A binder for this phage tail assembly protein from Rhizobium had to cover exposed nonpolar side chains on a largely helical surface while accommodating the acidic and basic groups among them. Burying a hydrocarbon is generally favorable, but burying a charge is costly unless it finds a partner.

Target sequence: MTEVVRLTLSKPVTHNEIAYSDLTFREATVGDFMAGDQFKGEISQNVAVLSAISDVPIPAFKKICAADYRRILDATKDILGNA

Starting nanobody: QVQLQESGGGLVQAGGSLRLSCAASGSIYSLLYGGWYRQAPGKEREFVAGITKKGSTEYADSVKGRFTISRDNAKNTVYLQMNSLKPEDTAVYYCAVWVLQPVYGNSNKLEFKRYWGQGTQVTVSS

A model of the two together, with the target as the first chain:
Amino acid sequence: MTEVVRLTLSKPVTHNEIAYSDLTFREATVGDFMAGDQFKGEISQNVAVLSAISDVPIPAFKKICAADYRRILDATKDILGNA
Amino acid sequence: QVQLQESGGGLVQAGGSLRLSCAASGSIYSLLYGGWYRQAPGKEREFVAGITKKGSTEYADSVKGRFTISRDNAKNTVYLQMNSLKPEDTAVYYCAVWVLQPVYGNSNKLEFKRYWGQGTQVTVSS
């Protein structure tokens, strides 16, 4: 079964004049986990995977506050492993 | 606080087989992804095979039909069965995993993190 997680940011972010507030995360594929391969920093690697499954650009994703980032991890824990 | 132990590398004649193992230990909520990568001298590290927790797999074109990735979720271990080995397969093979793990000091919170193994040498003689 394919699962989608929706989450509304408590603090929306803006990148290139596009506002990101209501995010949708899909199940991760092998390719999505590989998205982190091109980055050396732990945070950049993690953001690359989450960006790939949400279609939120990495620069926008990096602006998400720590509290919302934690909410994303908690909300996506099952779909990251169940793809 | 996750450690990876790779094993199974070595020297083998062309046409032979090896089985690599990558066992993850430590505080792991879920092993989300296991992958094998390799790096030959003077070359960049390249993807070989990957497997998700659900069992979806991908392979590099150069190893399709010869290599099989698998996992044992109860042991948090990822395997690479390498058959019909060629001299071109000679490289250091690295295991990488993505895990959800407990945040230190807070068992109700999880974090998403990638770990790399130390590498194991595979040498295929002609």

Numbering runs sequentially along each chain, without antibody conventions. All structures were models, and every gain, loss or tie in binding was computed rather than measured.

Initially, the binder's L32, Y33, T52, W98 and F112 surrounded the target's F33, while its K113 and R114 formed salt bridges with the target's E42 and D37. Each variant was made from the running best, beginning with this design.

The first variant changed Y to I at position 33, T to I at position 52 and F to A at position 112, and scored far below the start. All three original residues had touched the target's F33. Alanine removed most of a side chain that also covered the target's N46 and V49, but the variant could not be placed reliably, leaving the cause uncertain.

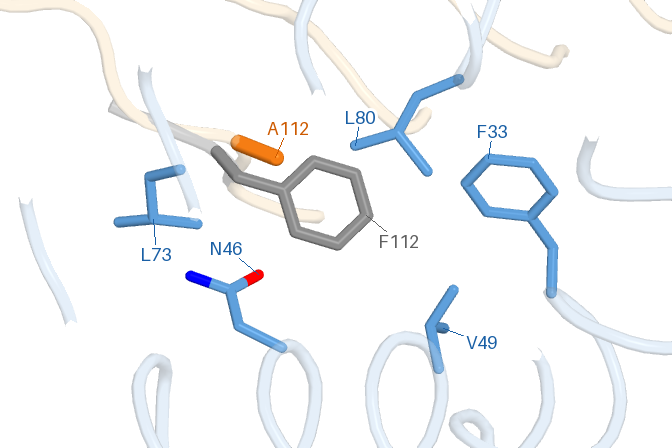
F to A at position 112 near the target's F33, N46 and V49, with the old side chain gray, the new one orange and target residues blue. Here and below, any dashes link polar atoms that lie close in one sampled model; the text goes by what most predictions agree on, which may be fewer bonds.

With W to Y at position 98 and E to D at position 111, predicted binding was essentially unchanged. In CDR3, tryptophan had hydrogen-bonded to the target's F33 backbone and packed against F33, Q45, N46 and V49. Tyrosine kept only the F33 and V49 packing, while the binder's D111 gained a salt bridge to the target's R70. Loss and gain may have cancelled, and neither change was kept.

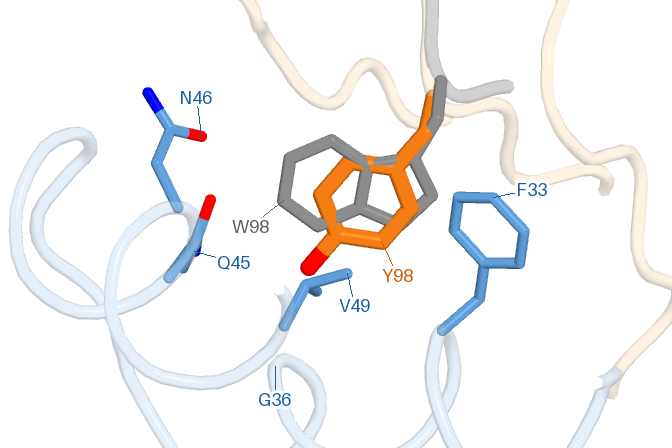
W to Y at position 98, with the target's F33, Q45, N46 and V49.

Combining L to I at position 32, G to A at position 50 and F to I at position 112 greatly reduced predicted binding. The binder's L32, in CDR1, had lain against the target's F33, L80 and G81. Isoleucine branches close to the backbone and may have fitted poorly at either position, though no dependable model of the complex emerged.

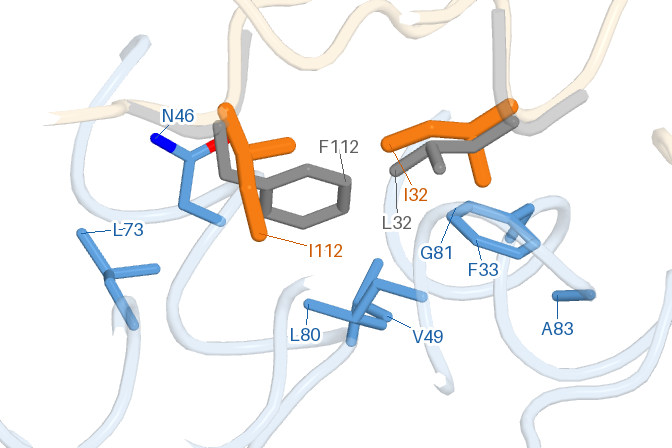
F to I at position 112 and L to I at position 32, near the target's F33, V49 and L80.

Changing K to Q at position 54 and L to Y at position 100 left predicted binding about level. Glutamine, in CDR2, traded contact with the target's A83 for E27. Leucine had packed against the target's K77; tyrosine added T76 and L80, with hydrogen bonds to T76 and the L73 backbone. The extra contacts brought no net benefit, and the start remained the running best.

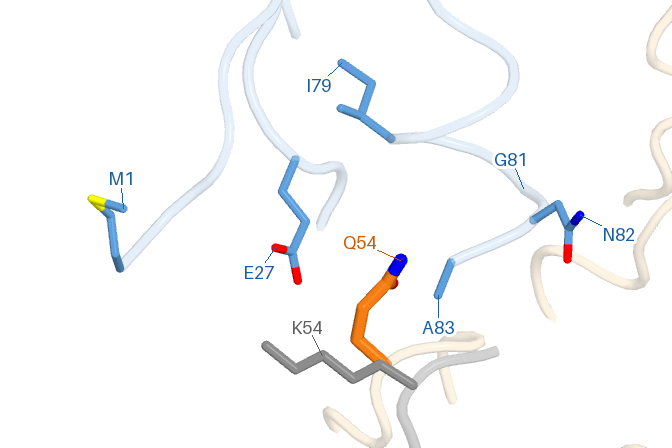
K to Q at position 54, with the target's E27 and A83.

A variant with Y to I at position 33 and R to K at position 114 was a poorer predicted binder. Isoleucine still packed on the target's V30 and F33. Lysine kept the salt bridge to the target's D37 but lacked arginine's hydrogen bonds to Q45 and the G36 backbone. The binder's T52 and W98 also lost interactions with the target's F33, suggesting a wider disturbance.

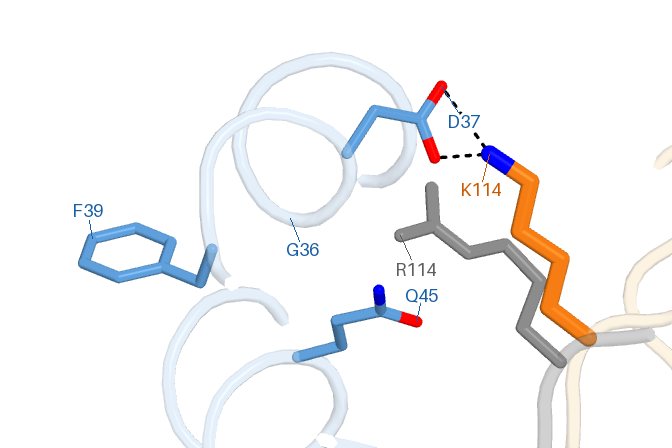
R to K at position 114, with the target's G36, D37 and Q45.

Predicted binding was reduced by Y to F at position 29, Y to D at position 33 and L to F at position 100. The binder's F29 lost a marginal contact with the target's K77, while its F100 added the target's L80. Aspartate gave up the target's V30 and put a charge against F33, a plausible penalty on a nonpolar surface.

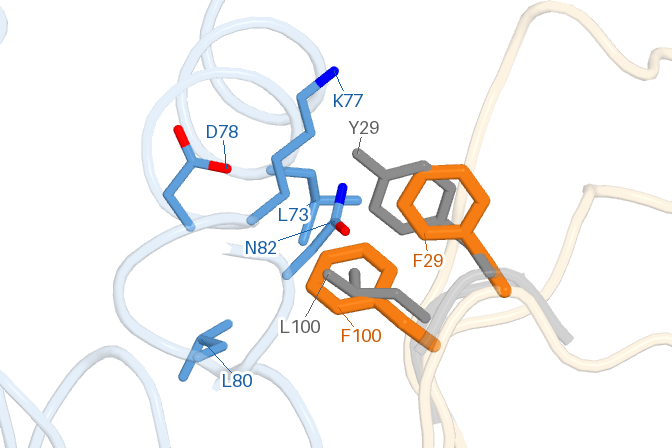
L to F at position 100 and Y to F at position 29, near the target's K77 and L80.

The pairing of T to I at position 52 and E to K at position 58 improved predicted binding and became the running best. Both CDR2 positions kept their target partners: T29, V30 and F33 for isoleucine, and V30 for lysine. Replacing a hydroxyl with hydrocarbon probably suited this nonpolar patch, although the charge reversal could also have contributed.

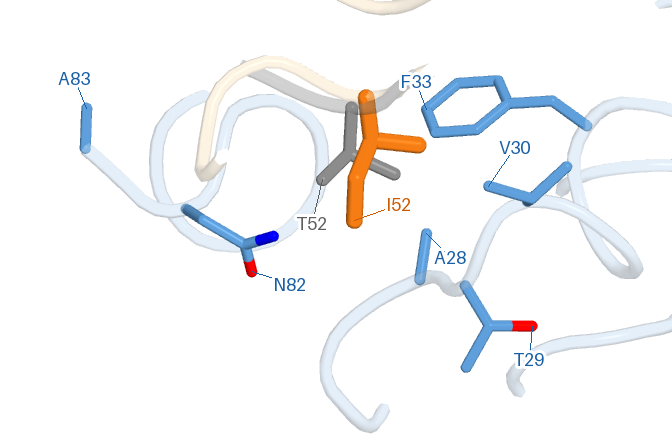
T to I at position 52, with the target's T29, V30 and F33.

The next variant carried Y to L at position 33, I to Q at position 51 and K to F at position 53, and scored far below the running best. Leucine touched the target's V30 and F33, phenylalanine added A83 to the G81 contact, and glutamine stayed peripheral. The binder's K54 lost a salt bridge to the target's E27, but the contacts hardly explained so large a fall.

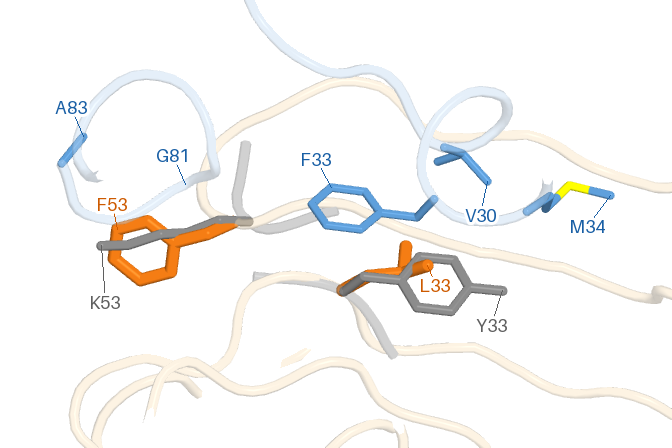
K to F at position 53 and Y to L at position 33, near the target's F33, G81 and A83.

Changing I to Y at position 51 and K to N at position 113 gave a poorer predicted binder. Position 51 still only grazed the target's V30. Lysine had rested against the target's acidic E42, whereas the shorter, neutral asparagine merely brushed N46, so charge complementarity may have suffered. The binder's L110 also lost its backbone hydrogen bond to the target's R70.

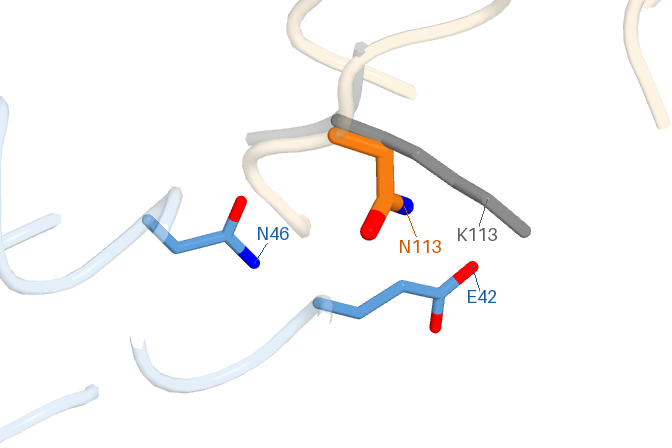
K to N at position 113, with the target's E42 and N46.

With Y to T at position 33, K to R at position 53 and K to G at position 109, predicted binding was reduced. Threonine still touched the target's F33, arginine shifted from G81 to A83, and glycine lost a faint contact with R70. The binder's I52 no longer reached the target's F33, and the backbone bond from position 110 disappeared, perhaps because glycine loosened CDR3.

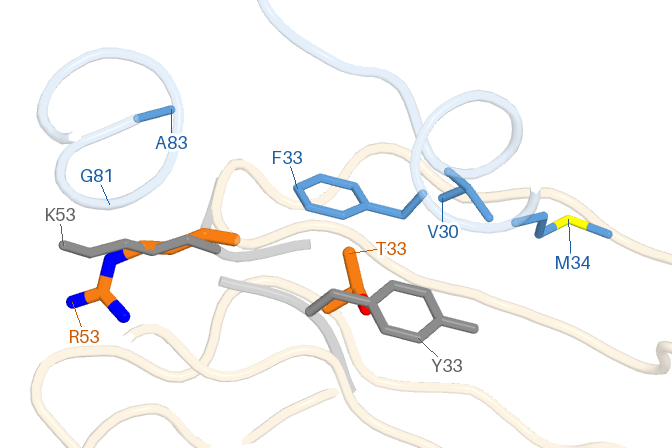
K to R at position 53 and Y to T at position 33, near the target's F33, G81 and A83.

Predicted binding fell sharply with K back to E at position 58 and W to L at position 98. No credible pose was found. Glutamate had been tolerated in the start, so suspicion fell on leucine, which lacked both the broad ring and the hydrogen-bond donor that tryptophan had presented to the target's F33.

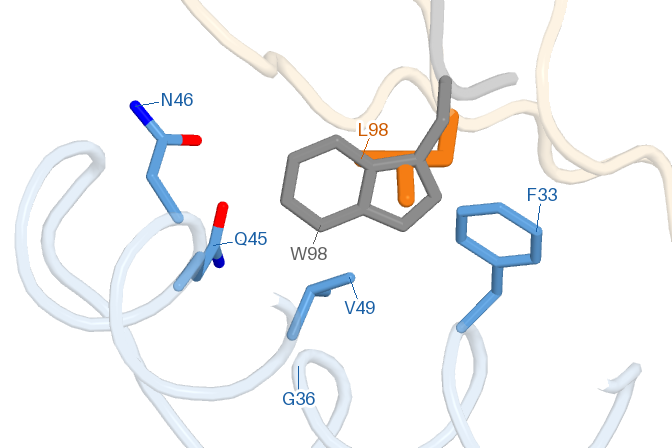
W to L at position 98, with the target's F33, Q45, N46 and V49.

Together, L to V at position 100, V to P at position 103 and F to D at position 112 made a much poorer predicted binder. Its placement was unresolved, and each change carried a risk. Valine shortened the side chain facing the target's K77, proline constrained CDR3, and aspartate put a charge where a ring had covered the target's F33 and V49.

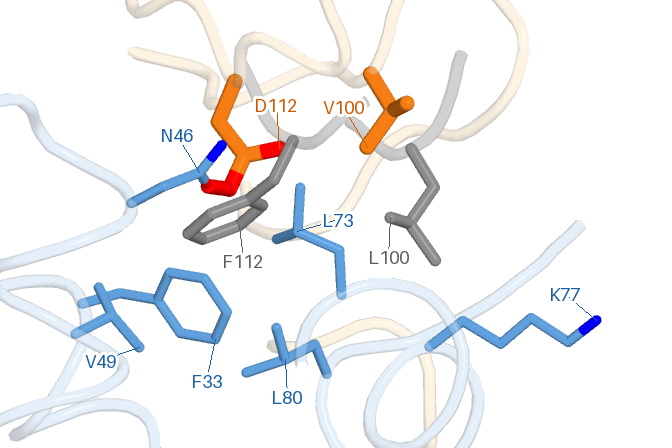
F to D at position 112 and L to V at position 100, near the target's F33, V49 and K77.

The variant with S to D at position 56, L to F at position 110 and F to M at position 112 scored above the running best and replaced it. Aspartate remained at the margin, near the target's V30. The binder's F110 preserved the backbone bond to the target's R70 and the packing on K77. Methionine gave up the target's F33 but held V49 and N46, including the backbone bond to N46. A long, flexible nonpolar chain apparently sufficed there, although no change could be credited individually.

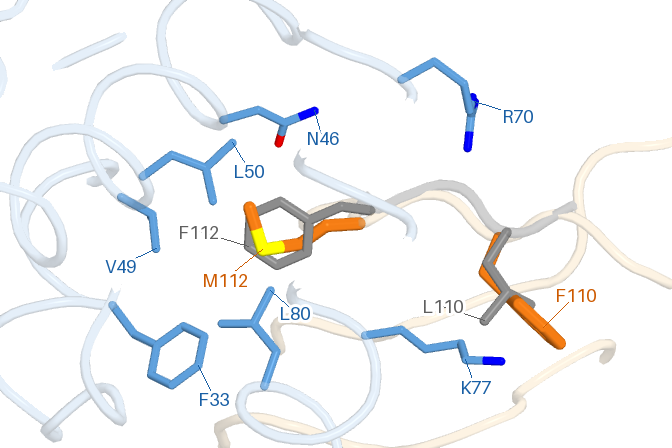
F to M at position 112 and L to F at position 110, near the target's N46, V49, R70 and K77.

Changing Y to H at position 33 and F to Y at position 110 reduced predicted binding markedly. Histidine kept the target's V30 and F33 but lost M34. Tyrosine, only a hydroxyl larger than phenylalanine, lost both the bond to the target's R70 and the packing on K77. The added polar group may have displaced this stretch of CDR3.

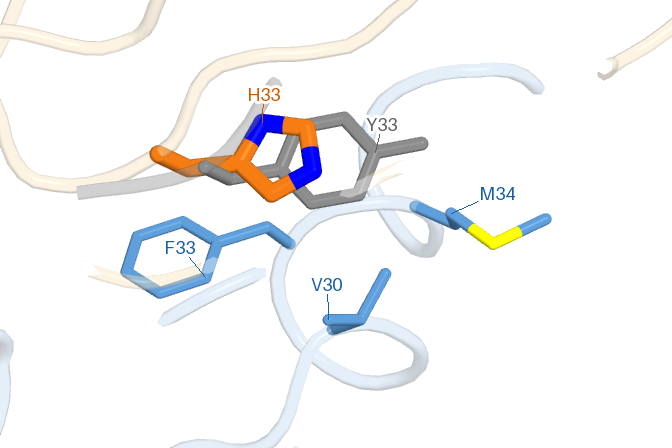
Y to H at position 33, with the target's V30, F33 and M34.

Another variant combined K to W at position 53, L to V at position 100 and K to L at position 109, and was a far poorer predicted binder. Tryptophan added the target's N82 to the G81 contact, and the new leucine packed on R70. Valine, however, no longer reached the target's K77, and the binder's Y33 lost the target's M34. These losses may have outweighed the gains.

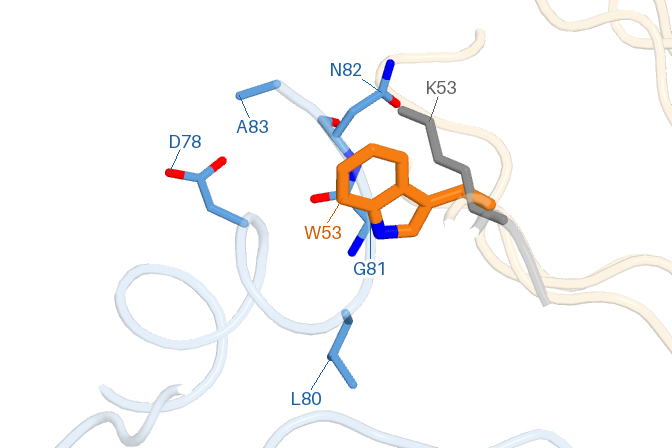
K to W at position 53, with the target's G81 and N82.

Predicted binding was improved by E to R at position 111 and R to F at position 114, and both were carried forward. Position 111 had made no lasting contact; arginine now approached the target's E42, possibly adding a mild attraction. Phenylalanine exchanged the salt bridge with the target's D37 for packing on D37 and Q45. That bridge was thus dispensable here, perhaps because exposed ion pairs barely repay the cost of shedding water.

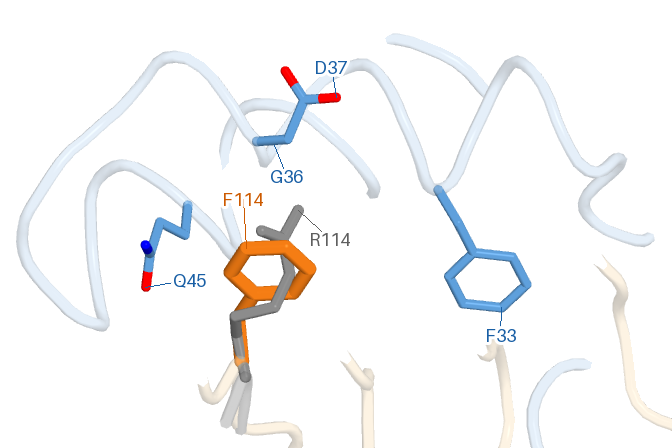
R to F at position 114, with the target's D37 and Q45.

A variant with G to R at position 50 and L to I at position 100 scored well below the new running best, by a large margin. It yielded no trustworthy pose. Glycine had sat near the target's V30, where arginine may have lacked room, and isoleucine altered the shape presented to the target's K77.

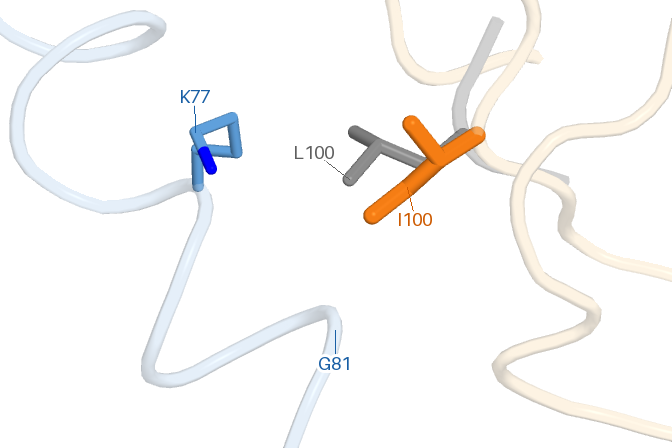
L to I at position 100 near the target's K77, with the variant laid onto the earlier design's pose.

Changing Y to V at position 33 and K to N at position 53 greatly reduced predicted binding. Asparagine kept lysine's hydrogen bond to the target's G81 backbone and added one to N82. Valine lost the target's M34, and the binder's I52 lost the target's F33. The added hydrogen bond apparently could not offset the thinner nonpolar packing.

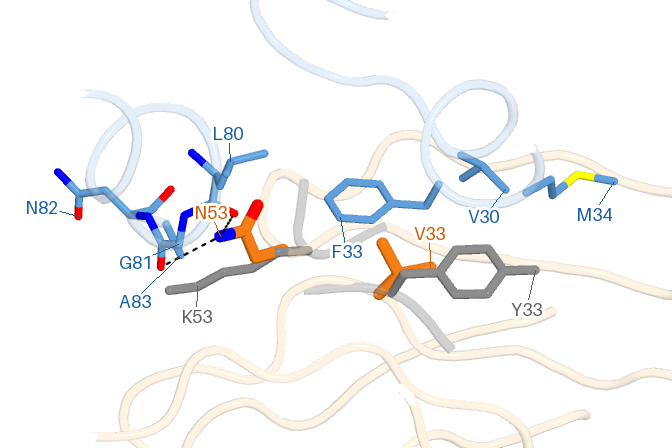
K to N at position 53 and Y to V at position 33, near the target's F33, M34, G81 and N82.

With I to W at position 52, W to H at position 98 and M to H at position 112, the variant scored far below the running best. The model could not settle on a pose. Tryptophan may have crowded the target's V30, while the histidines placed smaller or more polar groups against the target's F33, V49 and L80.

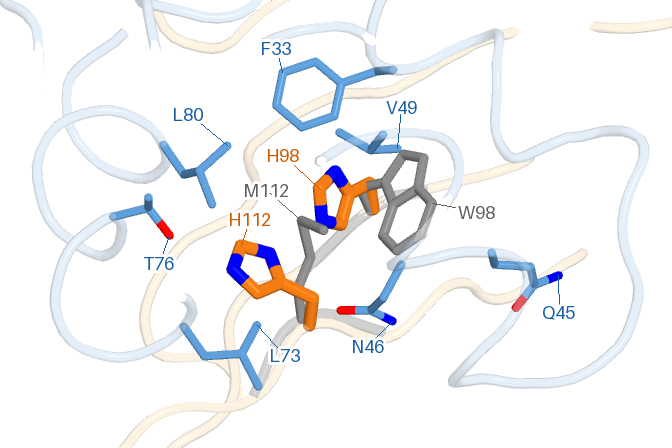
M to H at position 112 and W to H at position 98, near the target's F33, V49 and L80, with the variant laid onto the earlier design's pose.

The best design overall carried I52, D56, K58, F110, R111, M112 and F114. It was a far better predicted binder than the start, with a confidently modelled interface.

Final sequence: QVQLQESGGGLVQAGGSLRLSCAASGSIYSLLYGGWYRQAPGKEREFVAGIIKKGDTKYADSVKGRFTISRDNAKNTVYLQMNSLKPEDTAVYYCAVWVLQPVYGNSNKFRMKFYWGQGTQVTVSS

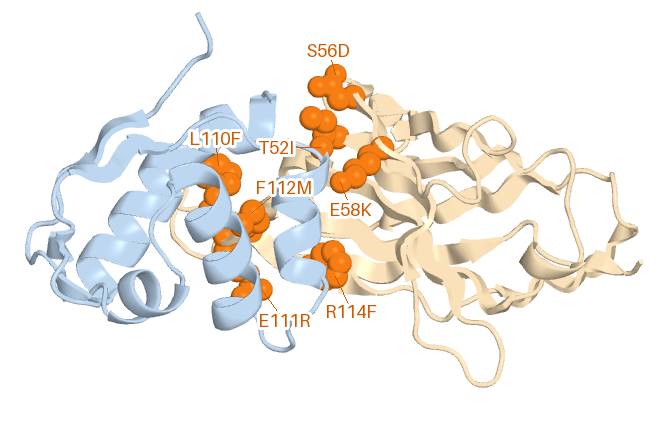
The whole final complex, with the target pale blue, the binder pale orange and side chains that differ from the start as orange spheres.

The predictions favored nonpolar cover for the target's V30, F33, M34, V49 and L80, supplied by the binder's L32, Y33, framework F47, I52, W98 and M112. Position 98 appeared to need an aromatic ring, and position 112 a large nonpolar side chain such as methionine or phenylalanine. The binder's L100 and F110 lay against the target's K77, and backbone bonds from positions 110 and 112 held the target's R70 and N46.

Around this core, the favored design paired its K54, K109 and K113 with the target's acidic E27, D74 and E42, and its K53 with the G81 backbone. The target's D37 accepted a hydrogen bond from the binder's Y37 and packing from its F114.

The predictions argued against replacing the binder's Y33 or K53, enlarging G50, using valine or isoleucine at position 100, adding a hydroxyl at 110, or placing small, branched or polar residues at 112. Because changes always came in groups, these cautions remained inferences, and additional contacts alone were a poor guide to predicted binding.